Nanobody edits against a TetR/AcrR family regulator

The target was a TetR/AcrR family transcriptional regulator from the Terrabacteria group.

Target sequence: MAPRKYTMDKRKAAVEETRRRIVEATLSLHVEKGAFGTSWQDIAHRADVSVGTVYKHFPSLDELVPACGELVFAISRPPSLEDAPRVFAGAGSLEERLGRLVSEFYDFYERGEPYLEIDHQERKLPAVQEWEAYMRATREGFAREALRALEPDEGTVRVLSALIDLPLFKSFRLHDVGKAEAEKIVRSMLVCWIGGTRGGR

Starting nanobody, numbered sequentially along the chain: QVQLQESGGGLVQPGGSLRLSCAASGDISSVFRMGWYRQSPGKQRELVATIFGSGGTSHVYSVKGRFTISRENAKNAWYLQMNSLKPEDTGVYYCHAILKTGFESWGQGTQVTVSS

This is the structural model for those sequences.
């Protein structure tokens, strides 16, 4: 009884680890050379398994692609709009609220890198368009909550959403600006902009 | 916001089948990701299967080939067809949806018991 259950649990864990390596290999290759440049043989080689093992886990792209999407979702854990009031609870000042806003998304980008990047060819795919719509709505919802006391117009919300989007985070990475410093800089810029827009009021 | 209601749980013998339903109060075409989760006695809630708005599905290895997630837009519902049920499948099953608007919801759960 106990030895068999223990052996089954170890074997189940080993199979799940192999499955995860195949999905991670697929994501890595996708980042390196795109979906159109990746073959089943490439995936097998990167995952250090046979092509037969890859097909055993994923007989077709219909199973592999959604598994990749789910892994990115599980790793990155996108901010939940249901949590926005809790994220800002107890933050009284504009600066504190904007700081929490930036941190929420920068933490997410750090959790998800490099798998959150979308290349130009991918933007025509329905799944990618859905992801982008979901992320835009989430950023705008968080931005709206951060600025709630100011009753922001939708133009301001949209600009704030753009300023906390992935491209700026990536730019800081490329220029060796650490995450903590980048968050401070962006927070300062946002406070200056929002305060300047409402200056003398 | 979408409210979710699971149904279809119950008591079944090993090897039997159940079909769980998750009915939504709102238009499910606005959903980015829906997942079935289960919580076995004494364990943490775990993902069982996912369906994305684009139609792609993913199942965890332990249920692959036995469970199938699906949706029916006309009925505003998702399903989990569970075949070849095992005592290990016993638990409370929850549906979870994330809308393209960023909001998400959980159902209250439905009990599945596979008695040996």
């Amino acid at each position: 009884m106990a030895p068999r259950k223990y052996t089954m649990d170890k074997r189940k864990a080993a199979v799940e680890e192999t499955r995860r390596r195949i999905v991670e290999a697929t994501l890595s290759l996708h980042v390196e050379k795109g979906a159109f440049g990746t073959s089943w043989q490439d995936i097998a080689h990167r995952a250090d398994v046979s092509v037969g093992t890859v097909y055993k886990h994923f007989p077709s792209l219909d199973e592999l692609v959604p598994a990749c999407g789910e892994l990115v979702f599980a790793i990155s854990r996108p901010p939940s709009l249901e949590d926005a009031p809790r994220v800002f609870a107890g933050a009284g000042s504009l600066e504190e609220r904007l700081g929490r806003l930036v941190s929420e998304f920068y933490d997410f980008y750090e959790r998800g890198e490099p798998y959150l990047e979308i290349d130009h060819q991918e933007r025509k795919l329905p799944a990618v368009q859905e992801w982008e719509a979901y992320m835009r709505a989430t950023r705008e919802g968080f931005a709206r909550e951060a600025l709630r006391a100011l009753e922001p117009d939708e133009g301001t919300v949209r600009v704030l959403s753009a300023l906390i989007d992935l491209p700026l985070f990536k730019s800081f990475r490329l220029h060796d600006v650490g995450k903590a410093e980048a968050e401070k800089i962006v927070r300062s810029m946002l406070v200056c902009w929002i305060g300047g827009t409402r200056g003398g009021r | 916001q979408v409210q979710l209601q699971e149904s279809g749980g119950g008591l079944v013998q090993p090897g039997g089948s159940l079909r769980l339903s998750c009915a939504a109060s709102g238009d499910i075409s606005s959903v980015f990701r829906m997942g079935w989760y289960r919580q076995s006695p004494g364990k943490q809630r775990e993902l069982v299967a996912t369906i994305f708005g684009s139609g792609g599905t993913s199942h965890v290895y332990s249920v692959k080939g036995r469970f199938t997630i699906s949706r029916e837009n006309a009925k505003n519902a998702w399903y989990l067809q569970m075949n070849s049920l095992k005592p290990e499948d016993t638990g409370v099953y929850y549906c979870h949806a994330i809308l393209k608007t960023g909001f998400e919801s959980w159902g209250q759960g439905t009990q599945v018991t596979v008695s040996s």

All structures and changes in binding described here came from computation, not measurement.

The first mutant, E104Q, ranked about level with the starting design, which remained the baseline. Glu104, in the binder's CDR3, had hydrogen-bonded to target Ser80 and rested against Glu82. The neutral glutamine stayed beside Ser80 and formed a backbone hydrogen bond with Glu82 and another hydrogen bond with target Tyr134. Contacts with target Glu70 and Phe73 were lost elsewhere, perhaps cancelling any benefit.

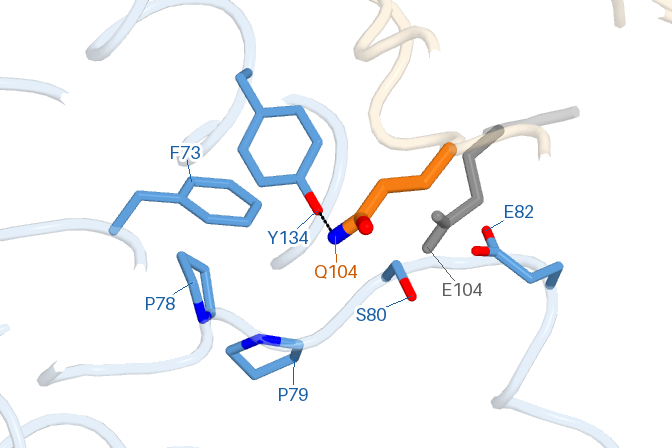
E104Q, with the old side chain gray, the new one orange, and target residues including Ser80, Glu82 and Tyr134 blue. The close-ups each come from a single predicted structure, whose polar contacts are dashed; the description keeps to bonds found in a majority of the models.

G53R/S54E/L99I was predicted to impair binding severely. In CDR2, Gly53 had grazed target Glu130 and Ser54 had made a backbone hydrogen bond with it, while Leu99 in CDR3 had brushed target Tyr134. The mutant could not be placed reliably on the target. Crowding in CDR2, or a new acid near Glu130, might have been responsible.

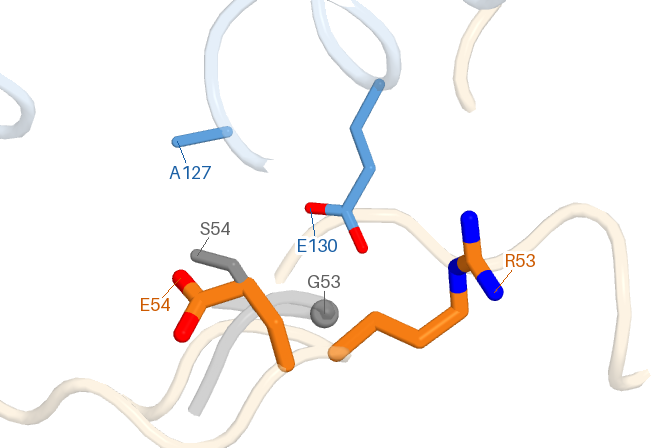
S54E and G53R laid onto the baseline pose, beside target Ala127 and Glu130.

T50K/E104R also ranked far worse. Thr50 in CDR2 had hydrogen-bonded to target Glu70, as binder Glu104 had to target Ser80. Long, positive side chains might seem suited to the acids nearby, but no dependable complex emerged. They may have fitted poorly, although neither edit could be blamed individually.

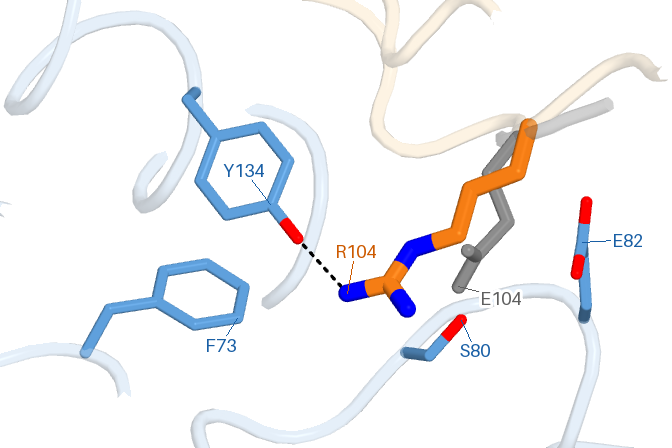
E104R with target Phe73, Ser80, Glu82 and Tyr134.

F52Y/E104Q brought a predicted gain and became the baseline. Phe52 in CDR2 had lain against target Pro66 and Glu70; tyrosine kept the proline contact and hydrogen-bonded to the glutamate. Binder Gln104 behaved as before, while Thr50 and Ser54 lost their hydrogen bonds to the target. Since E104Q alone had made little difference, the gain probably came from the tyrosine's added hydroxyl, alone or together with the glutamine.

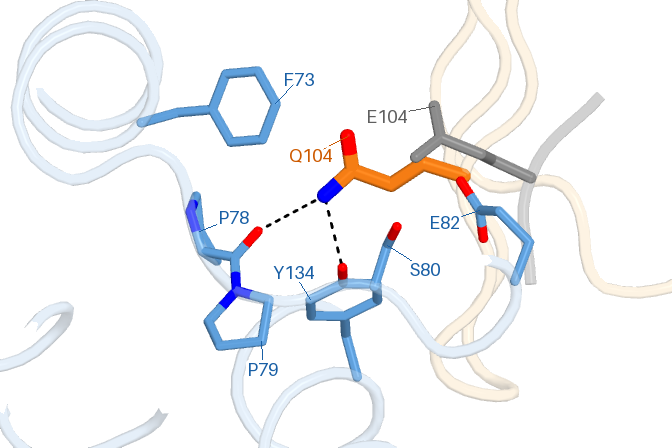
E104Q among target residues including Phe73, Ser80, Glu82 and Tyr134.

R33E/G102M was expected to be a much weaker binder. Arg33 in CDR1 had formed a salt bridge with target Glu70, and Gly102 in CDR3 had been hydrogen-bonded, backbone to backbone, with target Leu81. The mutant's binding mode was uncertain. Reversing the charge could have repelled Glu70, and methionine could have crowded a spot where the loop approached the target closely.

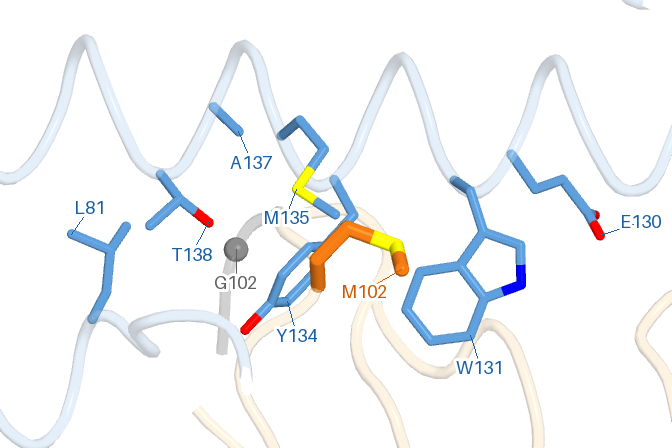
G102M laid onto the baseline pose, near target Leu81, Trp131, Tyr134 and Thr138.

A large predicted loss followed F32Y/L99S/G102R. Phe32 in CDR1 had nestled against target Glu130, Trp131 and Tyr134, where an extra hydroxyl might not have fitted. In CDR3, the edits replaced Leu99, at the edge of target Tyr134, and put a long, charged side chain at the backbone link to target Leu81. With no reliable structure, the three effects could not be separated.

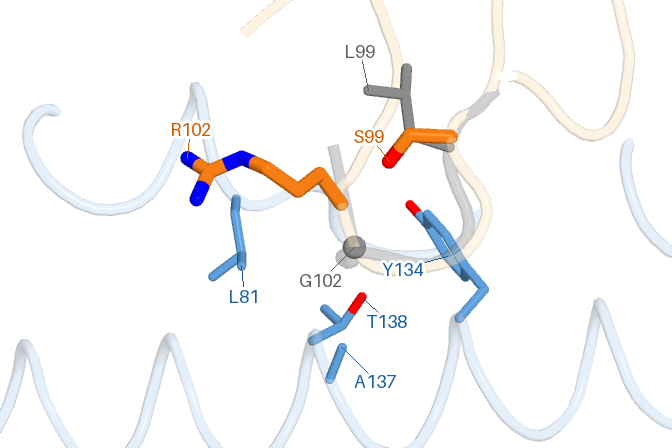
G102R and L99S overlaid on the baseline pose, with target Leu81, Tyr134, Ala137 and Thr138.

R33N/I98Q/T101R ranked far below the baseline. Besides removing the Arg33 salt bridge, it altered two CDR3 residues: Ile98, which had leaned on target Phe73 and Tyr134, and Thr101, which had only skimmed target Leu81 and Ala137. A polar amide would plausibly suit those aromatic rings less than isoleucine did, but the modelled complex was too uncertain to confirm this.

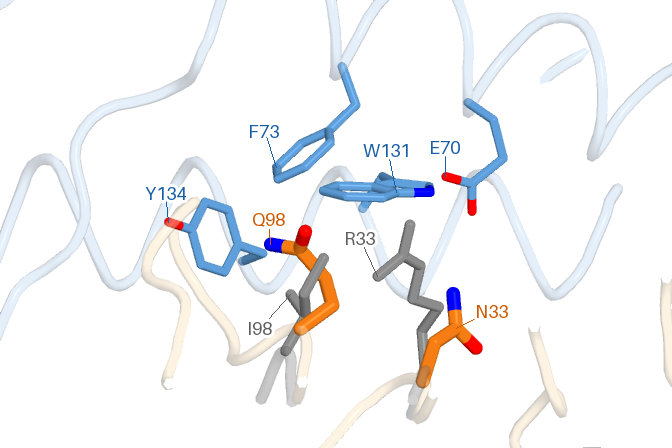
I98Q and R33N laid onto the baseline pose, with target Glu70, Phe73, Trp131 and Tyr134.

R33N/T57N/S58F was predicted to improve binding, and all three edits were carried forward. In CDR2, Ser58 had scarcely reached target Arg19, whereas Phe58 lay across target Pro66, Ala67 and Glu70. Binder Asn57 lightly met target Asp62, Glu63 and Pro66, where threonine had made no lasting contact. Elsewhere, binder Thr50 regained its bond to Glu70, and framework Tyr61 and Lys64 came close to Arg19, the lysine bringing a like charge. The new ring's cover of the helix was a plausible source of the gain, though it was not isolated. Binder Asn33 merely grazed Glu70, so the old salt bridge was dispensable in this setting.

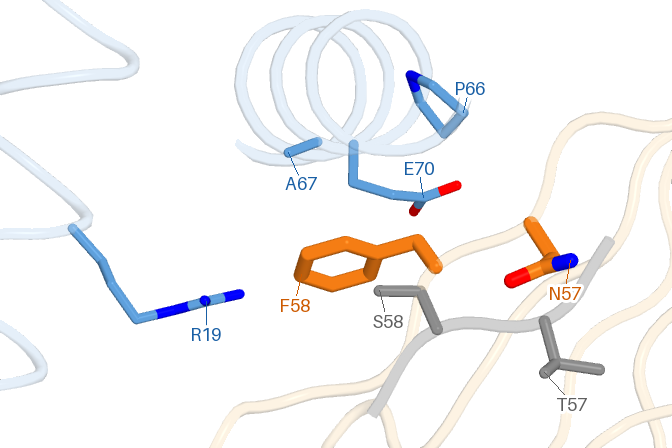
S58F and T57N with target Arg19, Pro66, Ala67 and Glu70.

G53T ranked better and became the next baseline. Gly53 in CDR2 had no consistent target contact by this stage, and threonine only just reached target Glu130. Binder Lys100 stopped resting against Glu130, and a like-charge approach between binder Lys86 and target Lys12 disappeared. These contacts did not clearly explain the gain; replacing a flexible glycine may have steadied the loop.

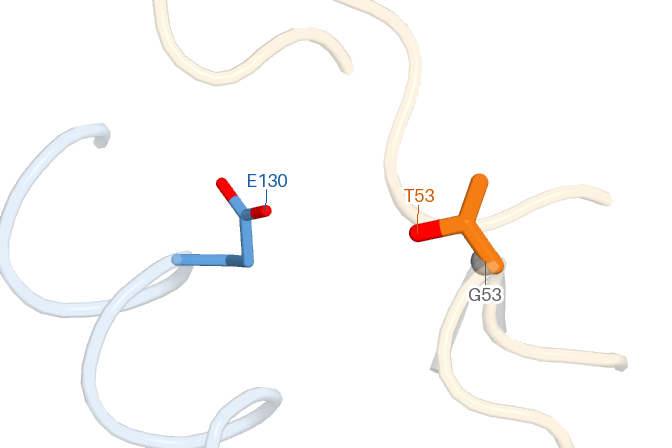
G53T beside target Glu130.

F32L/S54R/Q104Y was predicted to be very harmful. It removed the binder's Phe32 ring from target Trp131 and Tyr134, put a bulky arginine near target Pro126 and Ala127, and replaced the glutamine that hydrogen-bonded with target Glu82 and Tyr134. No trustworthy arrangement of the two proteins was found, and any of these changes could have spoiled the fit.

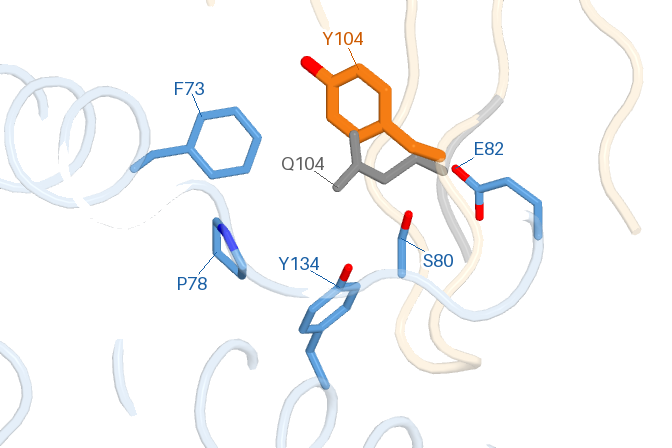
Q104Y overlaid on the baseline pose, near target Phe73, Ser80, Glu82 and Tyr134.

N57Y was predicted to be harmless but no improvement, and was not kept. Where Asn57 in CDR2 had made only glancing contacts, tyrosine lay against target Glu63 and formed a main-chain hydrogen bond with target Asp62. Binder Gln104 meanwhile lost its contact with target Phe73. Closer contact at position 57 thus seemed to offer little overall.

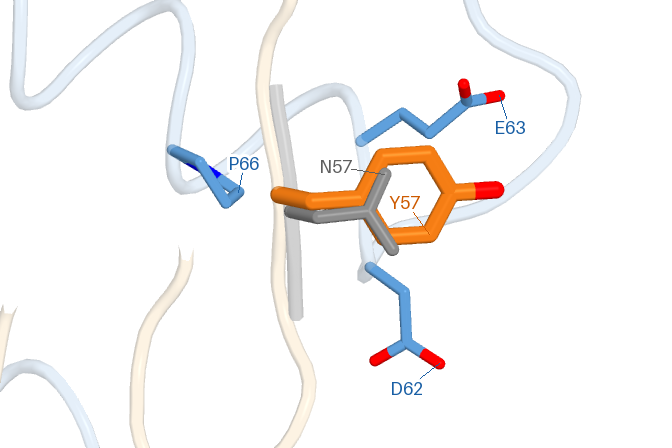
N57Y with target Asp62, Glu63 and Pro66.

Q104D produced a large predicted loss. Gln104 had linked CDR3 to target Phe73, Ser80, Glu82 and Tyr134, and the aspartate mutant could not be positioned with confidence. Charge alone was an unlikely explanation, because glutamate and glutamine had ranked alike earlier. The shorter side chain may have missed its partners while holding a negative charge near target Glu82.

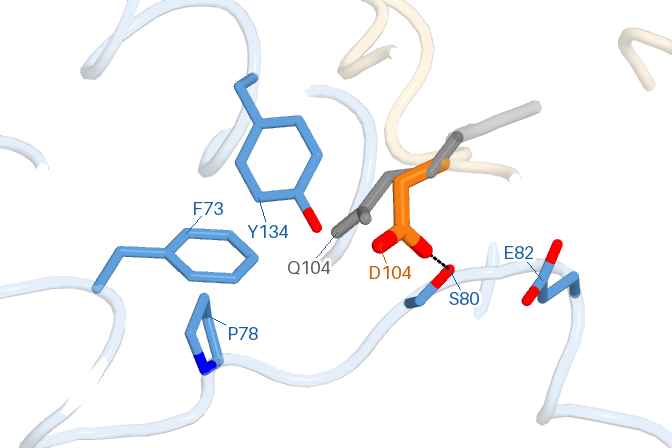
Q104D with target Phe73, Pro78, Ser80, Glu82 and Tyr134.

S54V/K100N left the ranking essentially unchanged, and the baseline stood. Valine in CDR2 sat more fully against target Pro126 and Ala127 than serine had. In CDR3, a backbone hydrogen bond from Lys100 to target Tyr134 gave way to a hydrogen bond from Asn100 to target Glu130. Either both edits were tolerated or their effects offset each other.

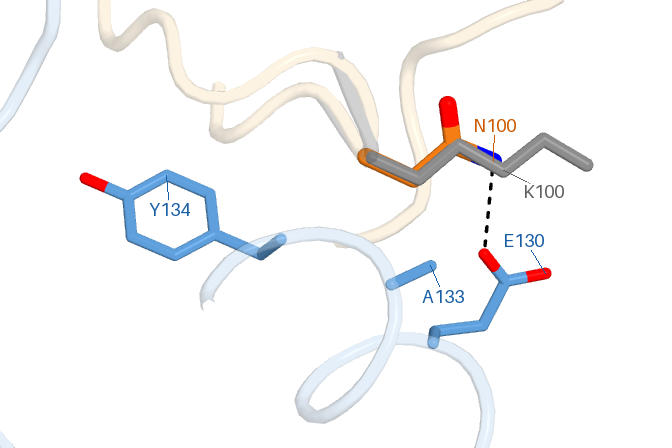
K100N with target Glu130, Ala133 and Tyr134.

F58S/F103R was expected to bind much more weakly. Serine at binder position 58 kept only faint contact with target Ala67 and Glu70 and no longer covered Pro66. In CDR3, Arg103 retained the phenylalanine's contact with target Leu81 but not with Glu82. Binder His59 and Tyr61 also lost their hold on target Arg19. The result agreed with an important role for Phe58, although two rings had been removed together.

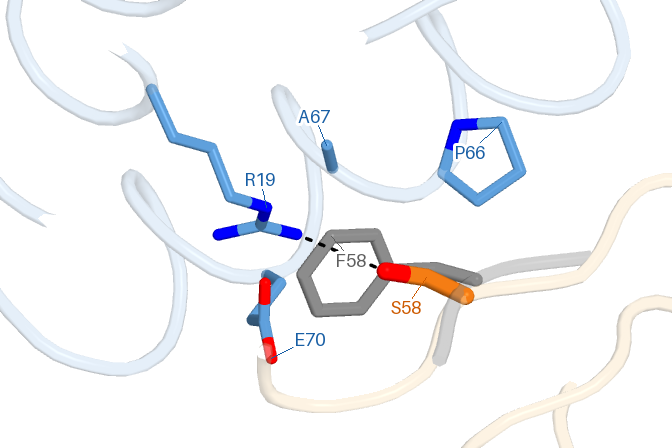
F58S with target Arg19, Pro66, Ala67 and Glu70.

I98L ranked worse than the baseline. Ile98 in CDR3 had touched three target aromatics, Phe73, Trp131 and Tyr134. Leucine kept the first two but lost Tyr134, and a new contact between binder Tyr52 and Trp131 evidently did not compensate. Because the two side chains are equal in size and similarly hydrophobic, the position of the branch probably mattered.

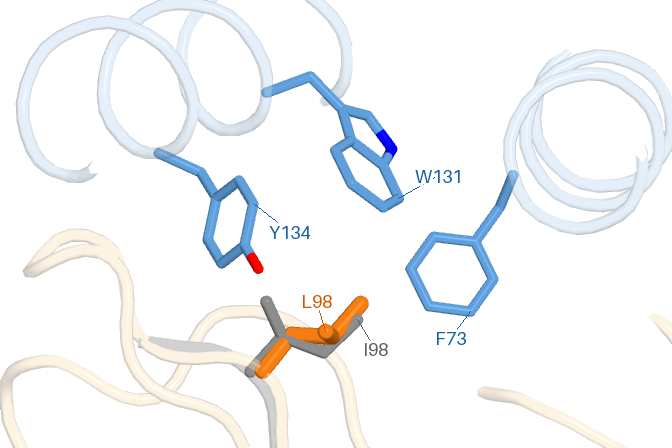
I98L among target Phe73, Trp131 and Tyr134.

G102R on its own was predicted to impair binding greatly. The glycine's backbone had bonded to that of target Leu81, and with arginine there the complex could not be modelled reliably. This part of CDR3 probably lacked room for a large side chain, or needed a backbone shape that glycine adopts easily. The edit might therefore have sufficed for the earlier loss with F32Y/L99S/G102R.

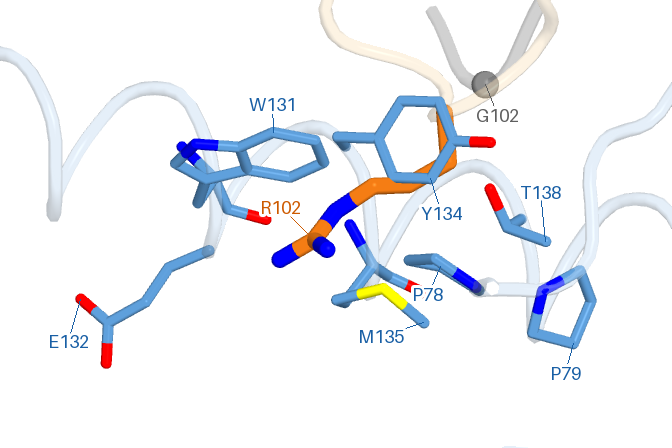
G102R laid onto the baseline pose, near target Pro78, Trp131, Tyr134 and Met135.

S54R/G102I ranked far worse. Binder Ser54 had lightly touched target Pro126 and Ala127, while Gly102 had held the backbone link to target Leu81. Again no convincing complex was obtained. The arginine may have contributed, but the result fitted the idea that bulk at position 102 was unwelcome, whether charged or hydrophobic.

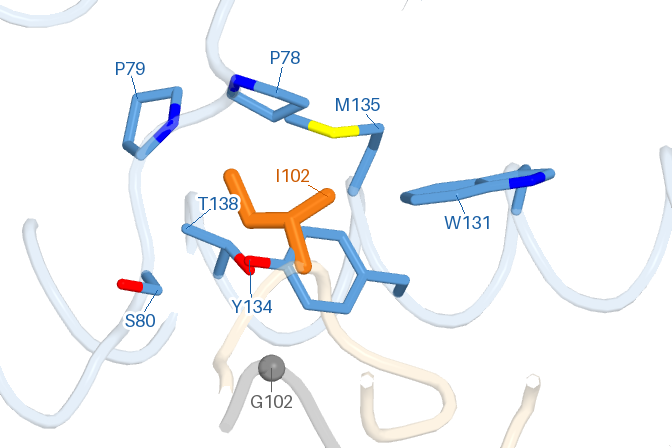
G102I overlaid on the baseline pose, near target Pro78, Ser80, Trp131 and Tyr134.

The best design overall was the baseline established by G53T. It carried R33N/F52Y/G53T/T57N/S58F/E104Q, ranked far better than the starting nanobody, and had a confidently predicted interface.

Final sequence: QVQLQESGGGLVQPGGSLRLSCAASGDISSVFNMGWYRQSPGKQRELVATIYTSGGNFHVYSVKGRFTISRENAKNAWYLQMNSLKPEDTGVYYCHAILKTGFQSWGQGTQVTVSS

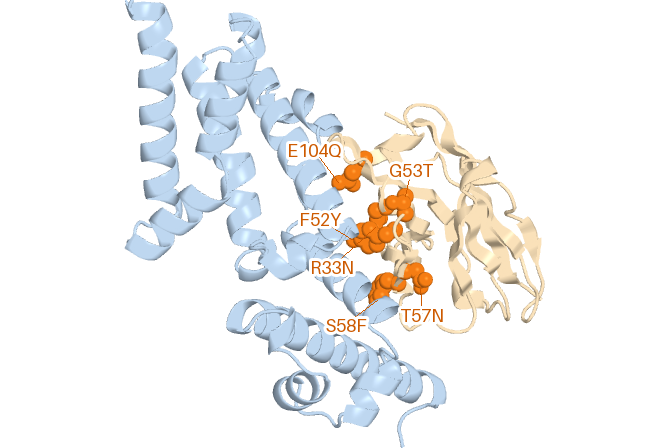
The whole final complex, with the target pale blue, the binder pale orange, and side chains that differ from the start as orange spheres.

Taken together, the predictions favored a binder that covered the target helix around Pro66 and Glu70 with aromatic CDR2 residues, Phe58 and Tyr52, the latter hydrogen-bonding to target Trp131 in the final model. Binder Leu47 and the hydroxyl of Thr50 also met Glu70, while His59 and Tyr61 engaged target Arg19. Threonine was preferred to glycine at position 53. The target's aromatic patch of Phe73, Trp131 and Tyr134 was matched by the binder's hydrophobic Phe32 and Ile98, with isoleucine preferred to leucine. Along target Ser80 to Glu82, the favored CDR3 had glycine at 102, phenylalanine at 103, and a polar side chain of glutamine's length at 104.

The predictions argued most directly against arginine at binder position 102, aspartate at 104 and leucine at 98. Combined edits also cautioned against other bulky residues at 102 and against removing the rings at 58 and 103. Position 57 allowed more freedom. Although the target surface was rich in acids, every mutant that introduced arginine or lysine ranked far worse, usually alongside other edits, suggesting that the predictions favored close fit and well-placed hydrogen bonds over added positive charge.